Scientist: This site on a bacterial protein with a polymerase nucleotidyl transferase domain mixes exposed aromatic and aliphatic side chains with many charged ones. How can a helical minibinder cover the greasy patches while accommodating the charges?

The target is: MDVRTVIDGMNRNLKLRFSDYRGVYFFGSRQRGDFQEDSDYDLVFVFDGKPDWRKEDQIRDIVYQHALEYDVIIDGKYYAQDEIEHYRTPFCEIVYKEGKFYGV

The starting binder is: NEKKEKIIELIRELELIHKELKAKQKEMSKLEREFDRLYEMLENAEGDPEKASKIPEKLINVADEMYDARMSFRSLFRKFVALKKELKAQ

Backbone model:
Amino acid sequence: MDVRTVIDGMNRNLKLRFSDYRGVYFFGSRQRGDFQEDSDYDLVFVFDGKPDWRKEDQIRDIVYQHALEYDVIIDGKYYAQDEIEHYRTPFCEIVYKEGKFYGV
Amino acid sequence: NEKKEKIIELIRELELIHKELKAKQKEMSKLEREFDRLYEMLENAEGDPEKASKIPEKLINVADEMYDARMSFRSLFRKFVALKKELKAQ
């Protein structure tokens, strides 16, 4: 399954539901091409502000539905845009520098 | 007949696993919030050495639960995909 097909569907649905959705970073072994056959897709979903737990649950449901549709396992995390761009954590720095961003 | 009964059984199994996947997803979300809460407490535990000394053990315990929940989710997800393929083959 082409990762772009999975991401395009999620991006469309998330943008329709959440006006502050900005896109997704794809990173990790599958993005680098050095993955194991059963590796997860590592994704960071980016919003204007960090989603609260109720919004995060709604996002997880959408991501879960798309994961089931495409028969892939998604390891998803949810961040505010400024957390990624300003390297709030070492993880955010890795995602920003090494990930590929698919915007809406 | 046997084929009809097989299809009904597969659909019932898929529905059960779907519910289990959603429940596990919510469990993982709760564990992530608990981990974040404990981590914040550790960063802010300057005036209470007794609390600060116990927080790392609690973080390890929650991380272990998160790992177990993730492994369980992966196992259920793979079973769900396999059953979908079996149903399509009917």

Colleague: We can follow that one swap at a time, each made on the best design so far. All structures and binding effects here are computed, not measured, and may be mistaken.

Scientist: On the binder's first helix, Gln25 hydrogen-bonds to the backbone of target Arg60 and rests against Tyr64. What does Gln25Lys do?

Colleague: Computed binding goes down. The candidate has no reliably placed complex, so its contacts are unknown. A positive charge near target Arg60 may be unwelcome.

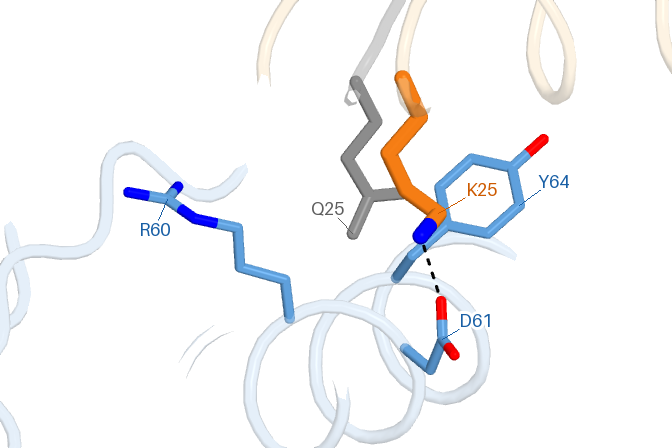
Gln25Lys beside target Arg60, Asp61 and Tyr64, with the old side chain gray, the new one orange and target residues blue. The close-ups each come from a single predicted structure, whose polar contacts are dashed; only those that persist from model to model count as bonds in the text.

Scientist: On the second helix, Arg74 forms a salt bridge with target Asp40 and touches Ile73. What about Arg74Tyr?

Colleague: It lowers computed binding and leaves the docking uncertain. Tyrosine cannot supply the positive charge that this acidic patch probably favors.

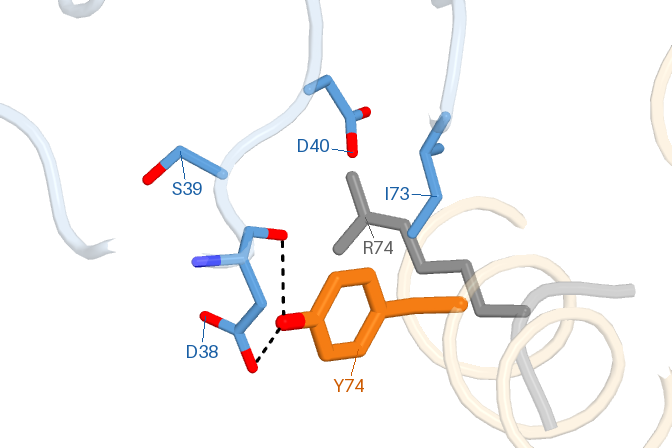
Arg74Tyr with target Asp38, Ser39, Asp40 and Ile73.

Scientist: Arg33, in the first helix, lies against target Trp53. How does Arg33Val fare?

Colleague: Computed binding falls, and no dependable arrangement emerges. Valine may be too short to cover the ring, and it is less comfortable in helices.

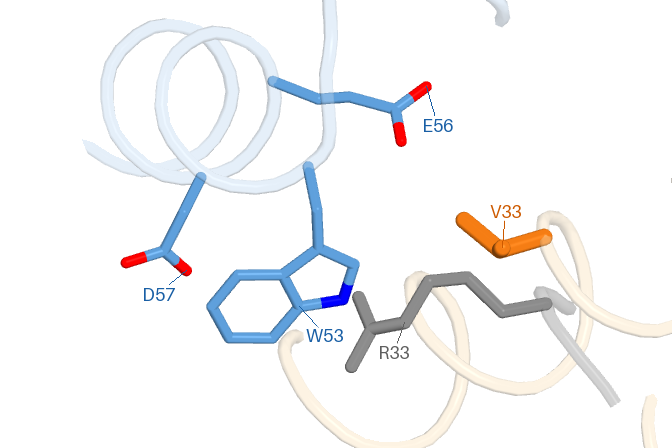
Arg33Val near target Trp53, Glu56 and Asp57.

Scientist: Lys84, late in the second helix, pairs with target Asp71 and hydrogen-bonds to the Leu68 backbone. And Lys84His?

Colleague: Down goes computed binding, with the binder's placement unresolved. Shorter and mostly neutral, histidine probably cannot reproduce lysine's interactions.

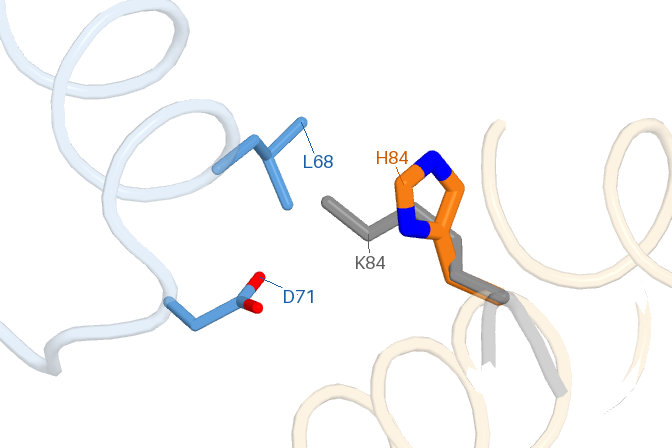
Lys84His laid onto the earlier design's pose, with target Leu68 and Asp71.

Scientist: Back at the contact with target Trp53, what happens with Arg33Ile?

Colleague: This candidate also loses computed binding and lacks a trustworthy pose. As with valine, a branched hydrocarbon seems a poor substitute for arginine's reach and charge.

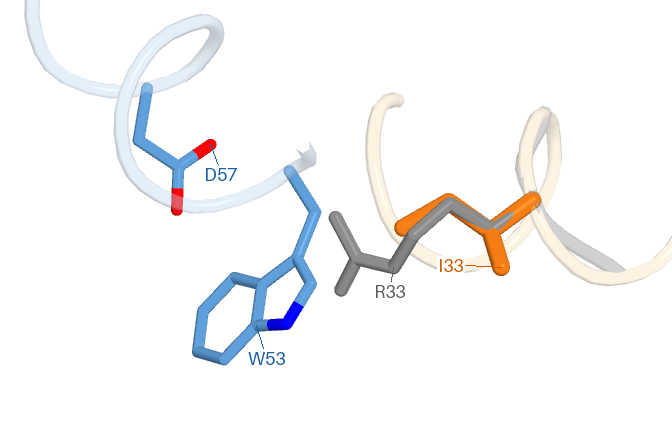
Arg33Ile laid onto the earlier design's pose, with target Trp53 and Asp57.

Scientist: Lys26, on the first helix, has no consistent target partner. Does Lys26Thr matter?

Colleague: Computed binding stays about level, so the starting design remains. Threonine grazes target Asp57 and Arg60, and binder Arg33 gains a salt bridge to Glu56, without evident benefit.

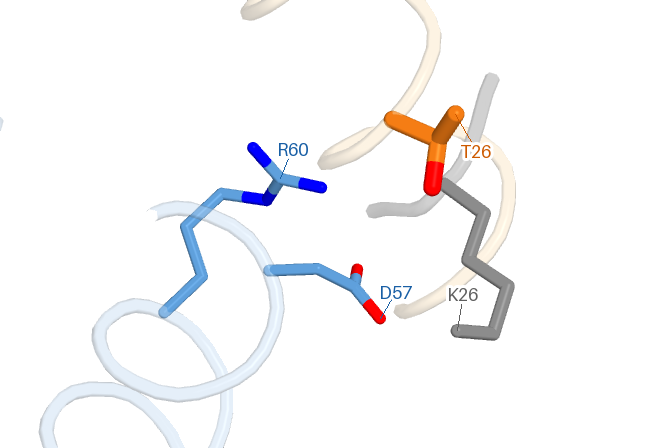
Lys26Thr beside target Asp57 and Arg60.

Scientist: Glu32, on the same helix, pairs with target Arg60 but sits near the like charge of Glu56. What comes of Glu32His?

Colleague: Computed binding goes up, making this the best design so far. His32 nestles against target Lys77 and Phe91 and hydrogen-bonds to Tyr79. Relieving repulsion while adding a polar ring plausibly helps. Other contacts shift too: binder Lys26 pairs with target Asp57, and binder Lys26 and Ser29 meet Trp53. Meanwhile, binder Ser29, Phe73 and Phe77 lose their respective contacts with target Asp57, Tyr64 and Ala67.

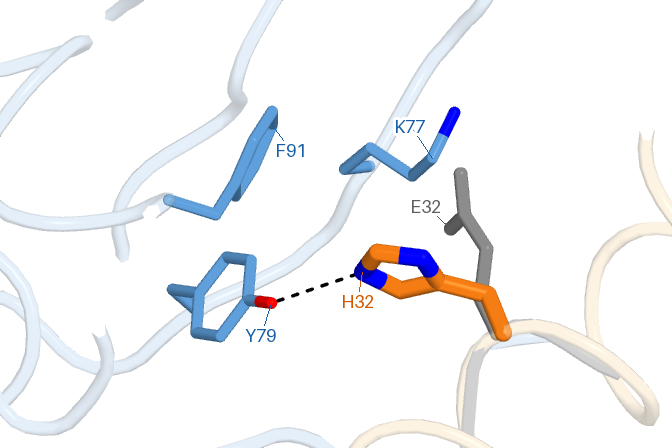
Glu32His with target Lys77, Tyr79 and Phe91, the old binder laid onto the new pose.

Scientist: Phe77, on the second helix, covers target Asp71, Val72 and Ile73. What does Phe77Asp bring?

Colleague: A drop in computed binding. Aspartate retains only the Ile73 contact, and binder Arg74 loses its own contact there. A small acid probably suits this partly greasy, partly acidic surface poorly.

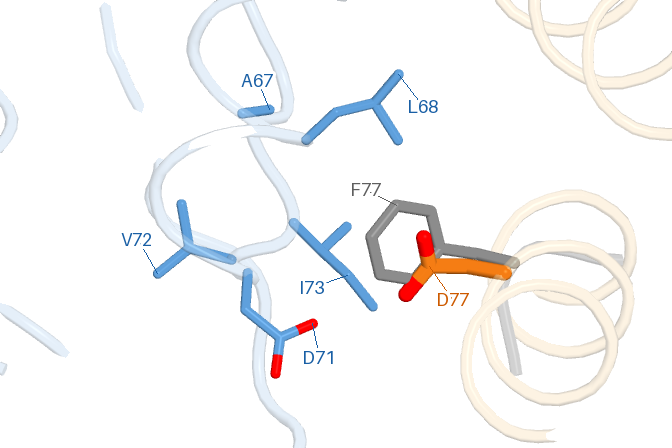
Phe77Asp among target Leu68, Asp71, Val72 and Ile73.

Scientist: Binder Arg33 now touches target Trp53, pairs with Glu56 and hydrogen-bonds to the Pro51 backbone. How about Arg33Tyr?

Colleague: Computed binding declines. Tyrosine makes no lasting target contact, suggesting that a ring cannot replace arginine's flexible stem and charged tip.

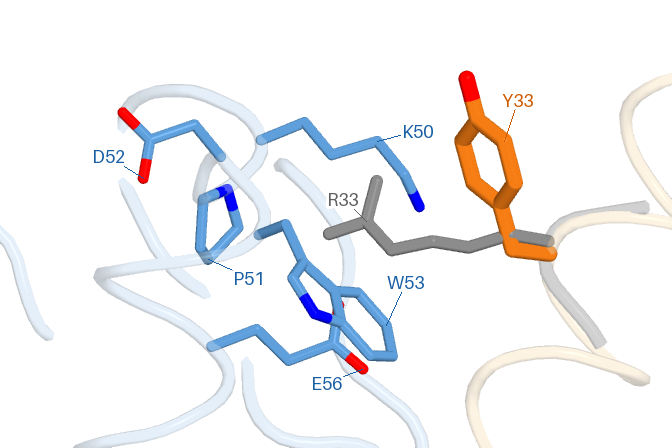
Arg33Tyr near target Pro51, Trp53 and Glu56.

Scientist: And Arg33Glu, replacing that same arginine?

Colleague: That reduces computed binding too. Glutamate finds a salt bridge with target Lys50 but lies near Glu56. Repulsion and the lost arginine contacts likely outweigh the new pairing.

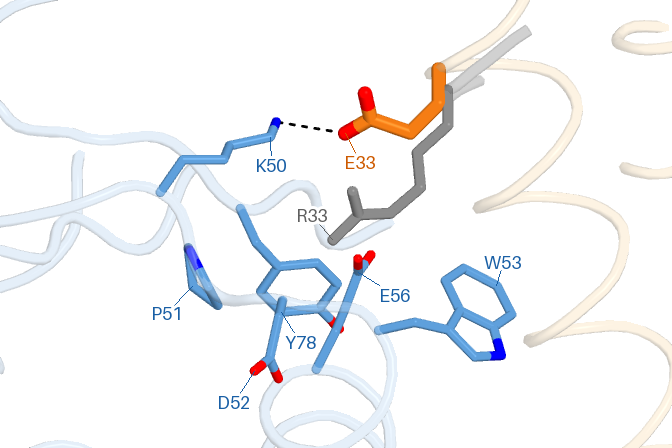
Arg33Glu with target Lys50, Pro51, Trp53 and Glu56.

Scientist: Met28, in the first helix, only brushes target Asp75. What follows from Met28Phe?

Colleague: Computed binding goes down sharply, and the complex cannot be placed with confidence. The rigid ring might crowd the interface or disturb the binder's helices, but methionine's slight contact doesn't explain so large a loss.

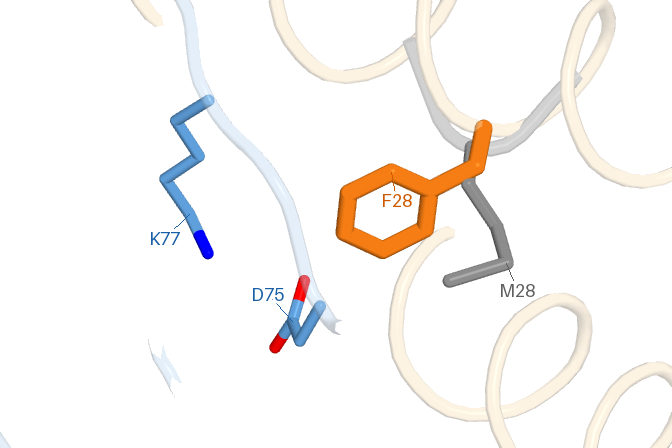
Met28Phe beside target Asp75 and Lys77.

Scientist: Nearby, binder Lys30 leans on target Trp53. What about Lys30Met?

Colleague: Computed binding is essentially unchanged, and lysine stays. Methionine touches the same ring, so a long flexible chain may suffice. Binder Arg74 loses a hydrogen bond to the target's Asp38 backbone, at no apparent cost.

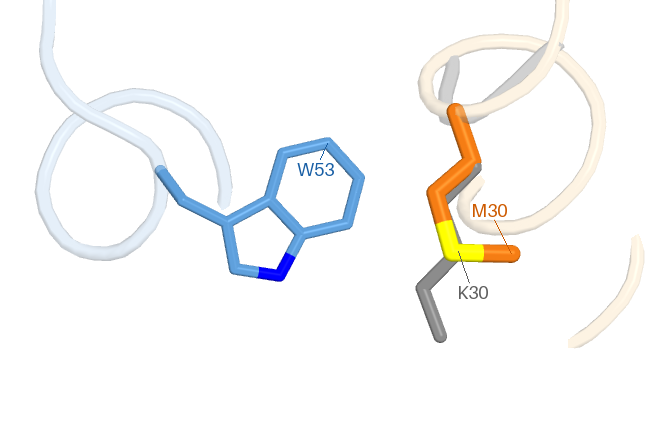
Lys30Met against target Trp53.

Scientist: Further along that helix, Asp36 hydrogen-bonds to target Tyr79. How does Asp36Ser do?

Colleague: It weakens computed binding. Serine hardly reaches Tyr79, and the lost bond probably matters more than the contacts gained by binder Gln25 with target Arg60 and binder Lys84 with the Leu68 backbone.

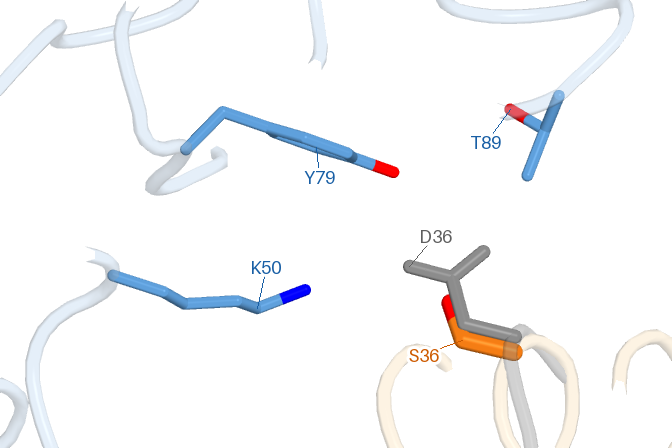
Asp36Ser near target Lys50, Tyr79 and Thr89.

Scientist: His18, earlier in the first helix, both hydrogen-bonds to target Tyr64 and presses against it. What does His18Asp change?

Colleague: Computed binding rises, and the swap joins His32 in the best design so far. Aspartate keeps the same kinds of contact with Tyr64, while binder Lys22 loses a salt bridge to target Asp61 and binder Arg74 loses its bond to the Asp38 backbone. These contacts don't explain the gain.

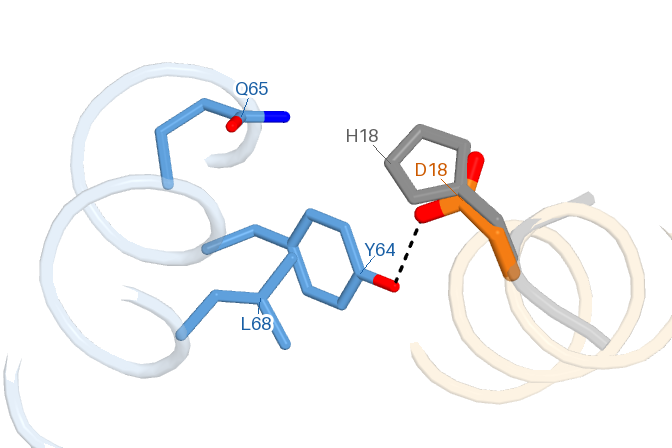
His18Asp with target Tyr64, Gln65 and Leu68.

Scientist: Binder Lys26 now lies on target Trp53 and pairs with Asp57. What is the effect of Lys26Arg?

Colleague: Computed binding holds about steady, so lysine is retained. Arginine keeps the Trp53 contact without the salt bridge, suggesting that this pairing is dispensable.

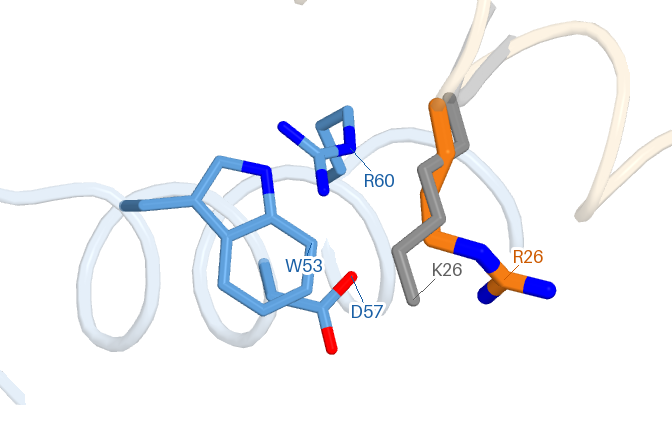
Lys26Arg beside target Trp53, Asp57 and Arg60.

Scientist: Met66, on the second helix, makes no regular contact with the target. And Met66Arg?

Colleague: Computed binding goes up, and this swap is carried forward. Arg66 forms a salt bridge with target Asp75, despite nearby Lys77. Binder Arg74 gains a salt bridge to target Asp38 and binder Arg78 settles against that residue, though binder Lys26 now sits near the like charge of target Arg60. Better pairing with the acidic patch probably outweighs the repulsions.

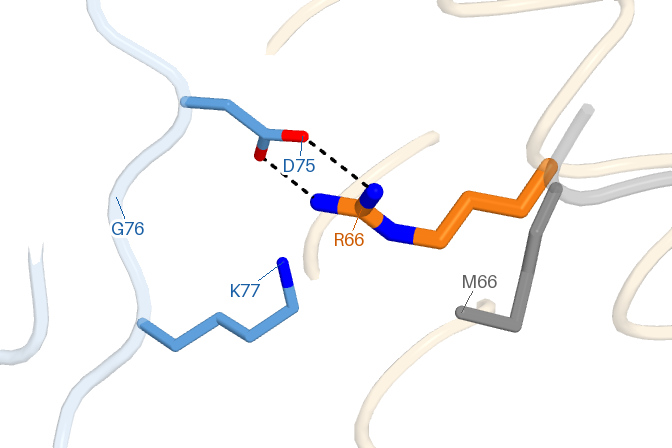
Met66Arg with target Asp75, Gly76 and Lys77.

Scientist: Glu40, late in the first helix, forms a salt bridge with target Arg88. How does Glu40Asp compare?

Colleague: There is little change in computed binding, and glutamate stays. Aspartate preserves the bridge, so either length of acid seems acceptable.

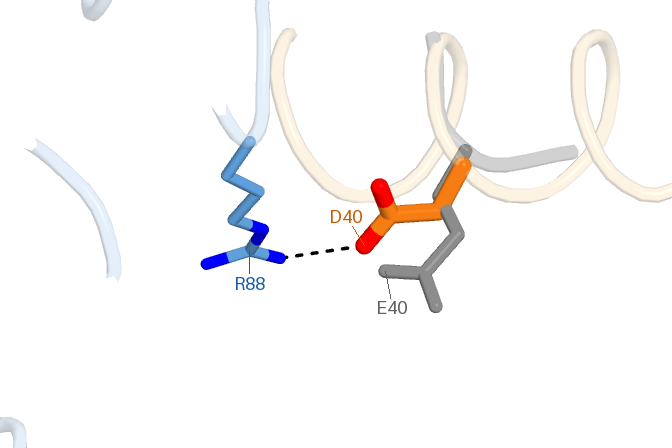
Glu40Asp beside target Arg88.

Scientist: Which design comes out best overall?

Colleague: The one combining Glu32His, His18Asp and Met66Arg. Its computed binding is far above the start's, and its interface is predicted with confidence.

Its sequence is: NEKKEKIIELIRELELIDKELKAKQKEMSKLHREFDRLYEMLENAEGDPEKASKIPEKLINVADERYDARMSFRSLFRKFVALKKELKAQ

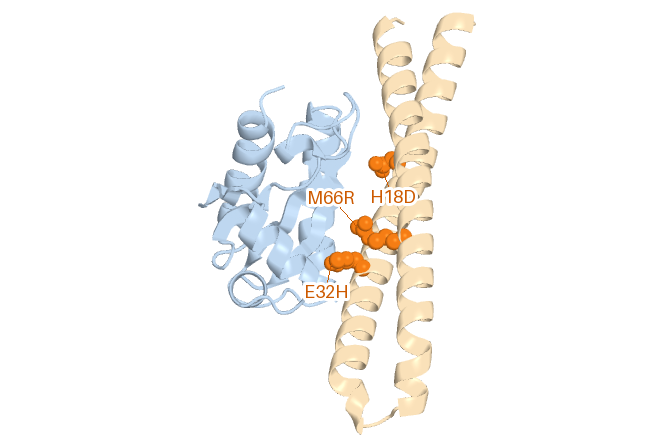
The final complex, with the target pale blue, the binder pale orange and the side chains that differ from the start as orange spheres.

Scientist: So what does this target want from a binder?

Colleague: Along the second helix, the predictions favor long positive side chains facing the target's aspartates: Arg66 for Asp75, Arg74 for Asp38 and Asp40, and Lys84 for Asp71. Binder Arg70 and Arg78 join that network, though no swap tests them. Binder Phe77 supplies a large hydrophobic cover for target Leu68, Val72 and Ile73.

On the first helix, they favor Asp18 and Gln25 at target Tyr64, His32 and Asp36 as hydrogen-bond partners for target Tyr79, and Arg33 spanning target Pro51, Trp53 and Glu56. Binder positions 26, 30 and 40 look more tolerant.

They disfavor branched, aromatic or acidic replacements for binder Arg33, glutamate at 32, aspartate at 77, lysine at 25, serine at 36, and giving up the charge at 74 or 84. Phenylalanine at 28 brings the largest predicted loss, so a position with little target contact is not necessarily free to change.